Notes on a minibinder for a DUF600 family protein

The target is a DUF600 family protein from Eubacteriales, possibly shown here as a single domain of a longer chain. DUF stands for "domain of unknown function".

Target sequence: MNLDFQDIFNELLNILPSGWENAIFMAEYTSGSYSMRCYSKESNNNYINVMKMKGISKPQVIKTYKALNDIFQKERMELVESSWYAITLKFDKNGKFSSDFDYNSHEENVLEYLEQWEQKNVL

The site combines three kinds of surface. Strands supply E28, T30, S33, Y34, S35, M36 and R37, with S31 and G32 in the adjoining loop. One helix offers K52, K58, I62, Y65 and K66, a mix of lysines and greasy side chains. Another offers V110, L111, L114, E115 and E118, which is greasy with an acidic edge.

The binder is a helical minibinder of 88 residues.

Starting design: MKEEKKLIKKTVEELLKIASKNPKNEYGLYDLNEEEILEITDIIDEFIDEMKKRGKGEEFKEIDKLNSFDSSGKGLILILEKLEKLLK

Co-folded model of the target and the binder:
């Protein structure tokens, strides 16, 4: 695994609102497509998708996701025997972070997978 | 839902106008650039906001969830399928 998590984190900082305390990011790869989402919260508030937040530049979010795709696809192409299909990153303002990889494709059940992921991670 | 079907049809037509700037690829998906993703995301968000104003937000919750998916070509296809099913 050759992902530079500091570079990934630096990219994600471009789309997190001032005052964020916790963030959760997920990328999922399917045949010919990828999707990404990032959730942020402050203090005791609920997680909110950054694409829905006031003051967040949607063009910047999309640019950031495209830049992250370049990073992730480079790693996925370099894996010889197994490539992950989804990555979840959790991090806080103090620099604590964790990563989780799903090595199974869920492209036949994308909505169900997303619902299960949200229930586990953001709800 | 007669009035909502007119809006659904208009929304499908707007989404396809943007997506059809690109032919479907071998996976049946539209390869979207950043501007197209932004336009599509905004159109769907505006549709969802209008449905919420009409008290129909729950009926489109899955579409809203798919749109927060950062509309790749896969998410758009799934959204279009769900909207087109409501027109039948």
């Amino acid at each position: 695994m050759n992902l530079d998590f500091q570079d990934i984190f630096n990219e994600l900082l471009n789309i997190l609102p001032s005052g964020w305390e916790n963030a959760i990011f997920m990328a999922e790869y399917t045949s010919g497509s990828y999707s990404m989402r990032c959730y942020s919260k402050e203090s005791n508030n609920n997680y909110i998708n950054v694409m829905k937040m006031k003051g967040i530049s949607k063009p910047q979010v999309i640019k950031t996701y495209k830049a992250l795709n370049d990073i992730f696809q480079k790693e996925r192409m370099e894996l010889v025997e197994s490539s992950w299909y989804a990555i979840t990153l959790k991090f806080d303002k103090n620099g604590k972070f964790s990563s989780d990889f799903d090595y199974n494709s869920h492209e036949e059940n994308v909505l169900e997978y997303l619902e299960q992921w949200e229930q586990k991670n953001v709800l | 839902m007669k009035e909502e079907k007119k809006l659904i049809k208009k929304t499908v037509e707007e989404l396809l106008k943007i997506a059809s700037k690109n032919p479907k690829n071998e996976y049946g998906l539209y390869d979207l650039n950043e501007e197209e993703i932004l336009e599509i995301t905004d159109i769907i968000d505006e549709f969802i906001d209008e449905m919420k104003k009409r008290g129909k937000g729950e009926e489109f919750k899955e579409i809203d969830k798919l749109n927060s998916f950062d509309s790749s070509g896969k998410g758009l296809i799934l959204i279009l399928e769900k909207l087109e099913k409501l027109l039948k």

Every structure and every ranking here is computed, the rankings coming from modelled complexes and the scores of their interfaces; nothing has been measured. Each mutant is compared with the running best, which at first is the starting design.

Mutant 1. The mutation L66M swaps one greasy side chain for another on binder helix 3. The mutant is inferior by the score, and L66 stays. Both leucine and methionine pack on target L111, so the direct contact survives. Nearby, binder E62 loses its packing on L111, while K74 gains a salt bridge with target E107. The contacts do not clearly explain the drop.

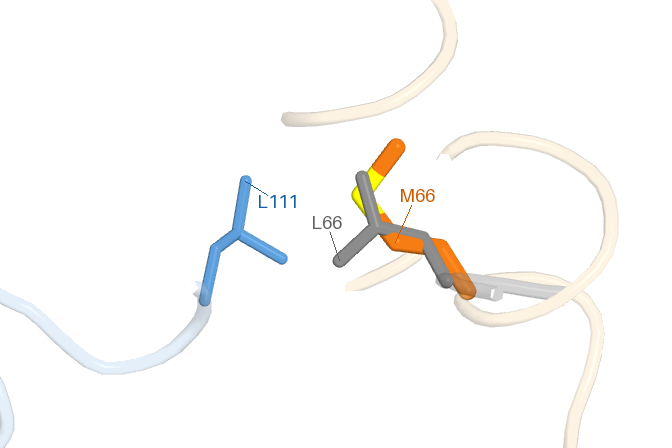
Close-up of L66M beside target L111, with the old side chain in gray, the new one in orange and the target's residue in blue. Here and below, any dashes link polar atoms that lie close in one sampled model; the description keeps to bonds found in a majority of the models.

Mutant 2. S68R places a long, positively charged side chain in the loop after helix 3. The modelled interface deteriorates, so the mutation is dropped. S68 makes only slight contact with target M36, R37 and N49. R68 instead lies close to target K52, and repulsion between the two positive charges probably contributes to the loss.

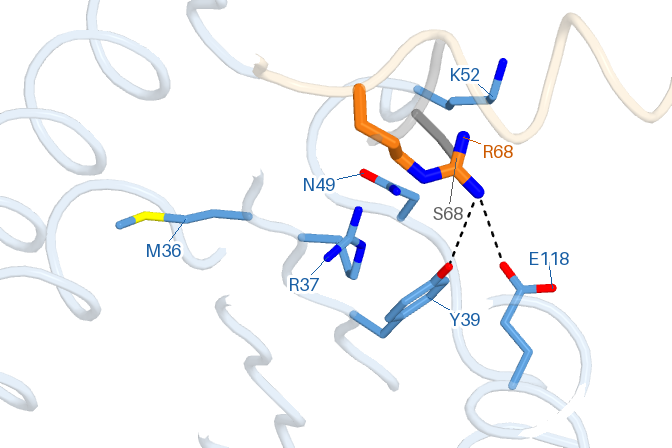
Close-up of S68R with target M36, R37, Y39, N49, K52 and E118.

Mutant 3. N25R alters the loop before helix 2, again adding a positive charge. This mutant is far inferior by the score, and N25 is kept. N25 itself only grazes target G32, and R25 finds no steady partner. The larger change is at its neighbor: binder Y27 no longer packs on target S31 and G32. Losing that aromatic contact may be much of the cost, although K74 gains a salt bridge with E107.

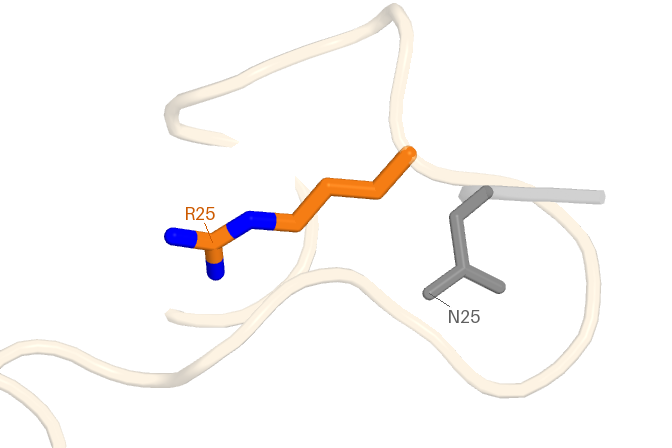
Close-up of N25R, with the old binder laid onto the new pose and no target residue near enough to be drawn.

Mutant 4. N33I, D45N and K65A are made together, as N33I/D45N/K65A. The result is far worse, and none is carried forward. Before the change, N33 has no steady contact, D45 forms salt bridges with target K52 and K58, and K65 packs on L111 and E115 while pairing with E118. The mutant's pose is too uncertain to read new contacts from. Removing two charged partners plausibly hurts, but the three mutations cannot be separated.

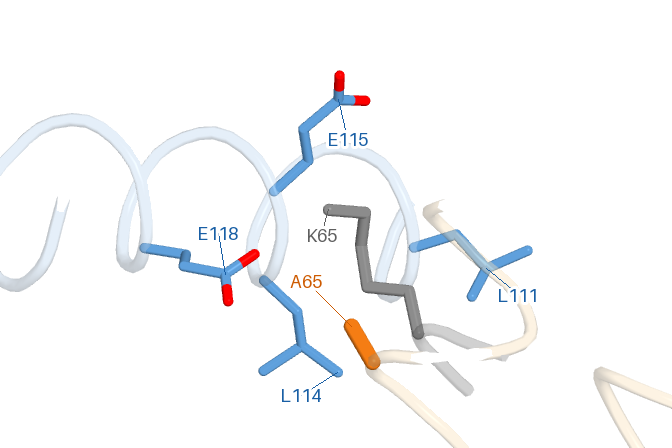
Close-up of K65A with target L111, L114, E115 and E118.

Mutant 5. E34F replaces an acid with an aromatic ring on binder helix 2. It scores about level with the running best, which is left unchanged. E34 packs on target I62 and K66; F34 packs on P59, I62 and K63. One set of contacts seems to substitute for the other, as might be expected where greasy and charged target residues sit side by side.

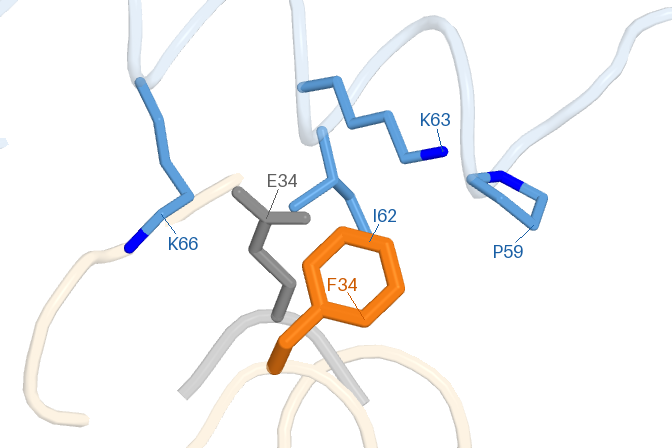
Close-up of E34F with target P59, I62, K63 and K66.

Mutant 6. S72G strips the side chain from a loop residue facing the target strand. The mutant is superior by the score, and G72 joins the running best. S72 packs on target S33 and Y34, and its side chain hydrogen-bonds to S33 and to the backbone of Y34. G72 gives these up, but its own backbone now bonds to S33, and the backbone of K65 gains a bond to R37. Glycine's small size may let the loop settle closer, though the contact list alone would not predict a gain.

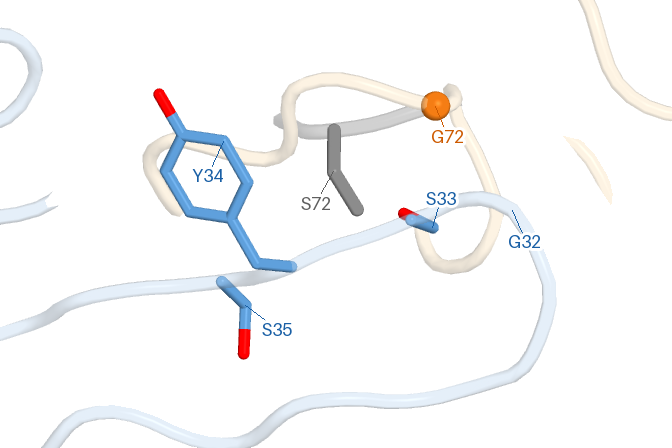
Close-up of S72G with target G32, S33, Y34 and S35.

Mutant 7. Y27H/D42E/L78A touches a loop, helix 2 and helix 4 at once. The modelled interface deteriorates, and all three mutations are discarded. H27 still packs on target S31 and G32, as Y27 does. E42 only brushes K58, where D42 forms a salt bridge, and A78 no longer reaches V110, on which L78 packs. Alanine is probably too small to fill that place, but the trial cannot apportion the loss.

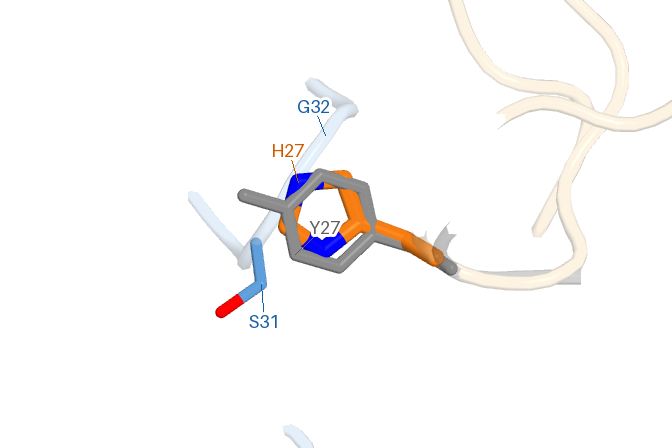
Close-up of Y27H with target S31 and G32.

Mutant 8. E34K/K65H/F69K changes charge at two helix positions and puts a lysine in the loop after helix 3. By the score it is far inferior, and the running best stands. There, E34 packs on I62 and pairs with K66; K65 pairs with E118 and its backbone bonds to R37; F69 packs on Y34, I62 and Y65 and shares a backbone bond with M36. No trustworthy pose shows what replaces them. A charged lysine is likely a poor stand-in for F69 in that greasy setting, but the share of each mutation is unknown.

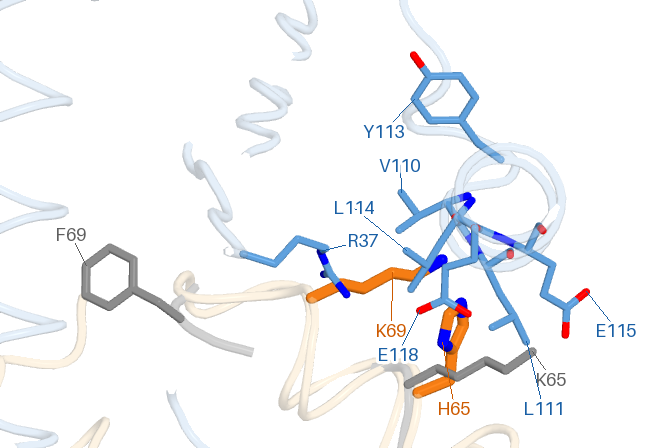
Close-up of F69K and K65H, laid onto the earlier design's pose, with target R37, V110, L111, Y113, L114, E115 and E118.

Mutant 9. G75H adds a side chain at the start of binder helix 4. The modelled interface improves, and H75 is carried forward. G75 has no steady target contact, whereas H75 packs on S35 and V110. Binder K74 also comes to pack on V110, and K65 on E115. The ring probably fills space that glycine leaves empty.

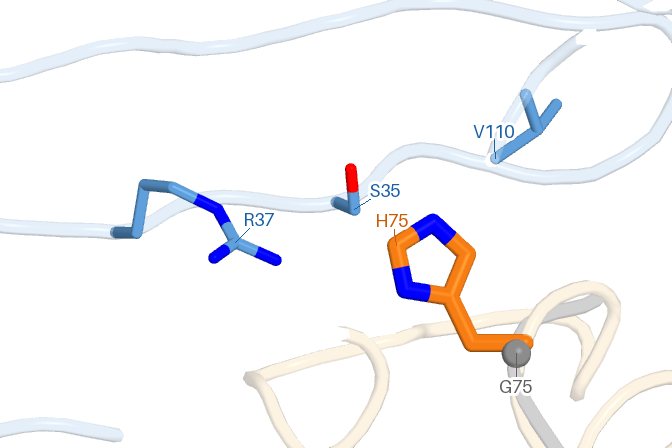
Close-up of G75H with target S35, R37 and V110.

Mutant 10. L15I/K65L/D70E combines a helix 1 residue away from the target with two residues at the interface. The set is superior by the score, and all three mutations enter the running best. Neither L15 nor I15 touches the target. L65 keeps the packing on L114 and E115 but gives up K65's salt bridge with E118 and backbone bond to R37. E70 keeps D70's hydrogen bond to S33 and adds packing on S35, perhaps because its side chain is longer. Binder E34 also shifts from I62 and K66 to Y34, while E35 now packs on I62. No single mutation can claim the gain.

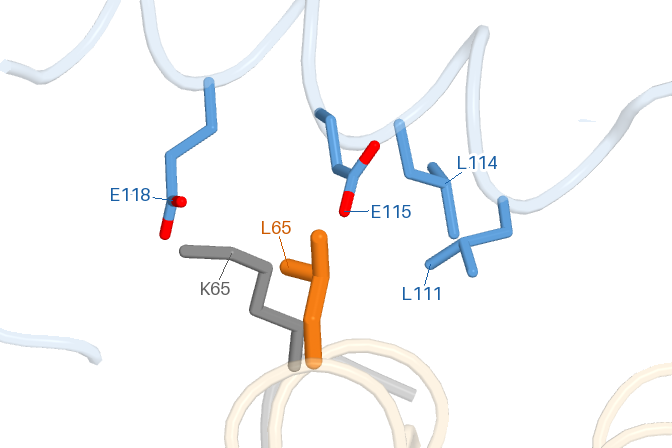
Close-up of K65L with target L111, L114, E115 and E118.

Mutant 11. Y27D exchanges the loop tyrosine for a small acid. The mutant falls far below the running best, and Y27 is retained. Y27 packs on target S31 and G32; D27 has no steady contact, and neighboring L29 also leaves G32. E34 returns from Y34 to I62 and K66. Loss of the aromatic surface is the likeliest reason.

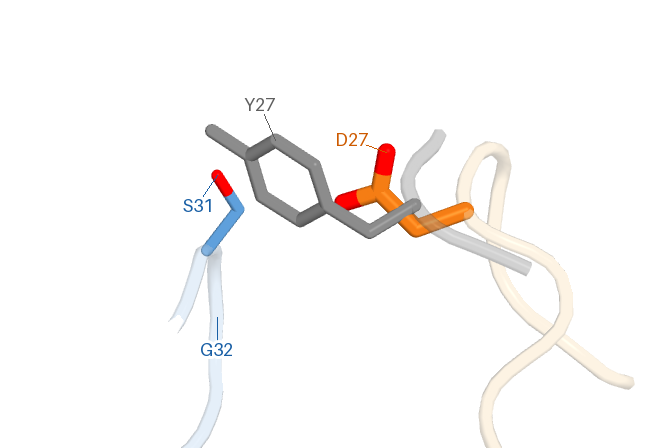
Close-up of Y27D with target S31 and G32.

Mutant 12. E35A shortens a side chain on helix 2 and removes its charge. It ranks worse, so E35 remains. E35 packs on I62 and forms a salt bridge with K66; A35 does neither. E34 takes over both contacts but abandons Y34 to do so. The design thus appears to need two acids here to cover all three target residues.

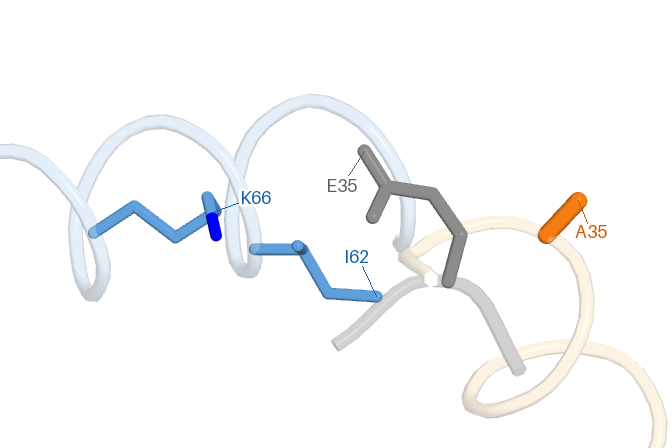
Close-up of E35A with target I62 and K66.

Mutant 13. F69W/E70I/S71N rewrites three consecutive loop residues. The modelled interface is inferior, and the loop reverts. F69 packs on Y34, V61, I62 and Y65 and shares a backbone bond with M36; W69 packs only on S35. I70 loses E70's hydrogen bond to S33 and packs on Y65 instead. N71 still packs on Y34 and bonds to its backbone, but S71's own backbone bonds to S33 and Y34 are gone. The larger tryptophan may not fit F69's place, though the three effects remain entangled.

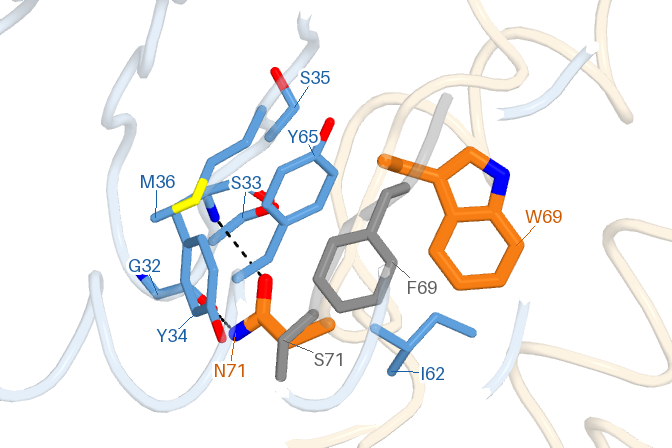
Close-up of F69W and S71N with target G32, S33, Y34, S35, M36, I62 and Y65.

Mutant 14. S71F/G73Y/K74L brings bulk and greasiness to the end of the same loop and the start of helix 4. It proves far inferior by the score, and nothing is kept. F71 packs on Y34, I62 and K66 but loses S71's backbone bonds to S33 and Y34. Y73 preserves G73's backbone bond to S33. L74 keeps its backbone bond there and its packing on T30, but not K74's contact with V110. The bulk of F71 may push the loop off the strand, yet the blame cannot be assigned.

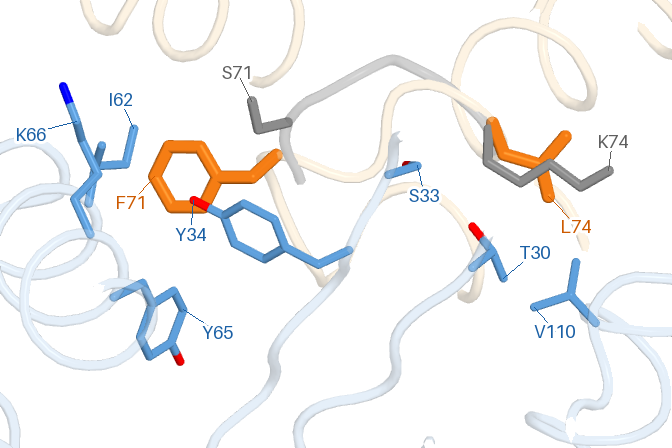
Close-up of S71F and K74L with target T30, S33, Y34, I62, Y65, K66 and V110.

Mutant 15. E35D/L66I/K74S makes three side chains shorter or differently branched. The outcome is far worse, and the running best is unchanged. D35 misses both I62 and K66, probably because it is shorter than glutamate. I66 only grazes L111 and L114, whereas L66 packs on L111. S74 bonds to S33 but no longer packs on T30 or V110. Elsewhere, D45 loses its salt bridge with target K52. Again, the contributions cannot be separated.

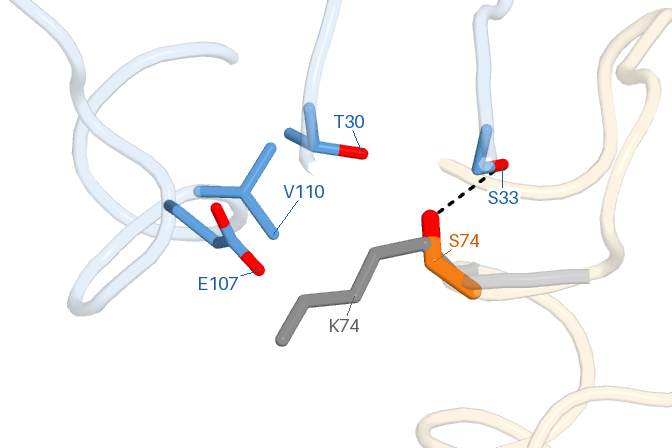
Close-up of K74S with target T30, S33, E107 and V110.

Mutant 16. L65Y puts an aromatic ring with a hydroxyl on helix 3. The mutant is far inferior by the score, and L65 stays. Y65 of the binder actually touches more: L111, E115 and E118, against L114 and E115 for L65. Meanwhile E34 leaves Y34, and L29 leaves G32. The added size may disturb the fit beyond this position, but the local contacts do not explain so large a drop.

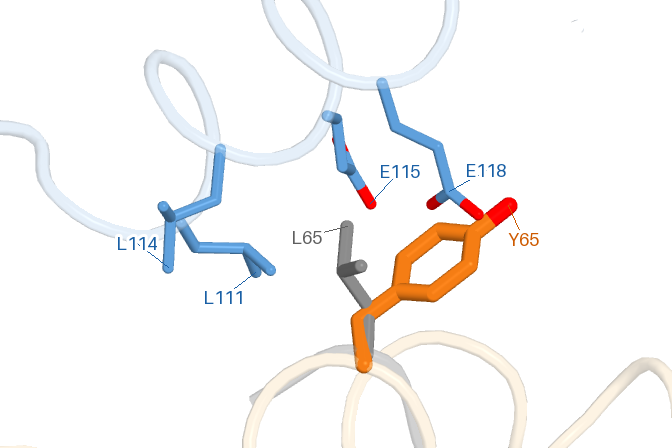
Close-up of L65Y with target L111, L114, E115 and E118.

Mutant 17. E35G removes the helix 2 side chain altogether. The modelled interface deteriorates, and E35 is kept. As with alanine, both the packing on I62 and the salt bridge with K66 vanish, and E34 moves over to replace them at the expense of Y34. Loss of the acidic side chain fits both results.

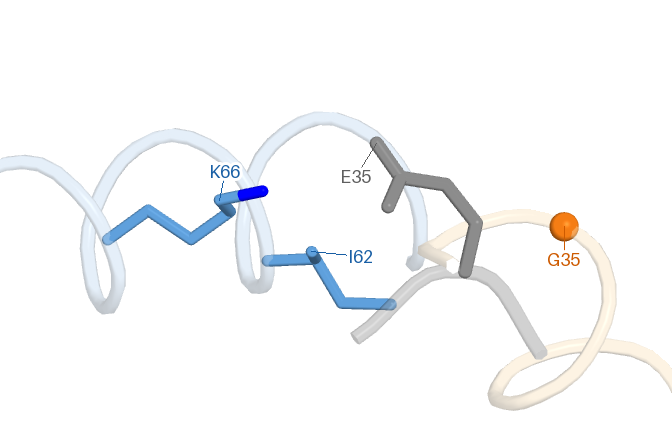
Close-up of E35G with target I62 and K66.

The overall best is therefore the starting design plus S72G, G75H and L15I/K65L/D70E. It ranks far better than the start, and its predicted interface is confident.

Final design: MKEEKKLIKKTVEEILKIASKNPKNEYGLYDLNEEEILEITDIIDEFIDEMKKRGKGEEFKEIDLLNSFESGGKHLILILEKLEKLLK

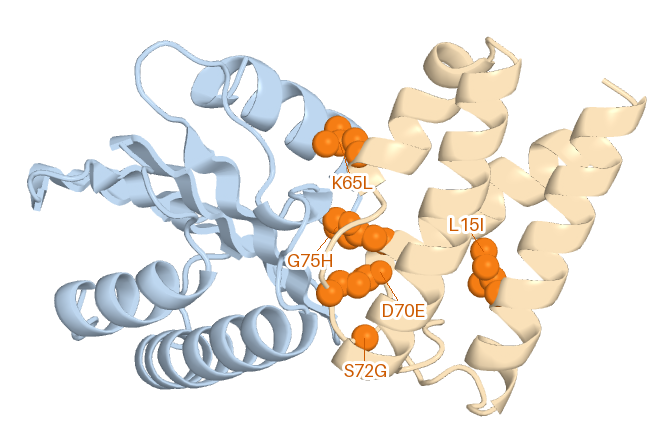
The whole final complex, with the target in pale blue, the binder in pale orange and the side chains that differ from the start as orange spheres.

What this target wants from a binder, as far as the predictions go, begins with the loop that runs along its strand. They favor an aromatic at 69 against Y34, V61, I62 and Y65, with phenylalanine ahead of the tryptophan and lysine tried in groups. They favor a small residue at 71, whose backbone bonds to S33 and Y34, and glycine at 72. An acid at 70 can bond to S33, and histidine at 75 fills space by S35 and V110.

Against the lysine-rich helix, acids suit positions 42 and 45, and glutamate suits 35, where alanine and glycine each fail alone and aspartate fails in a group. Position 34 is more tolerant, since phenylalanine matches glutamate in the starting design. Against the greasy helix, leucine is favored at 66 and probably at 78. Leucine also works at 65, though it arrived in a group; tyrosine there is strongly disfavored.

Tyrosine at 27 should be kept over S31 and G32, and its neighbor 25 should not become arginine. The predictions also advise against added positive charge near K52, and against judging a mutation by its number of contacts alone: S72G gives some up and ranks better, while L65Y gains some and ranks far worse.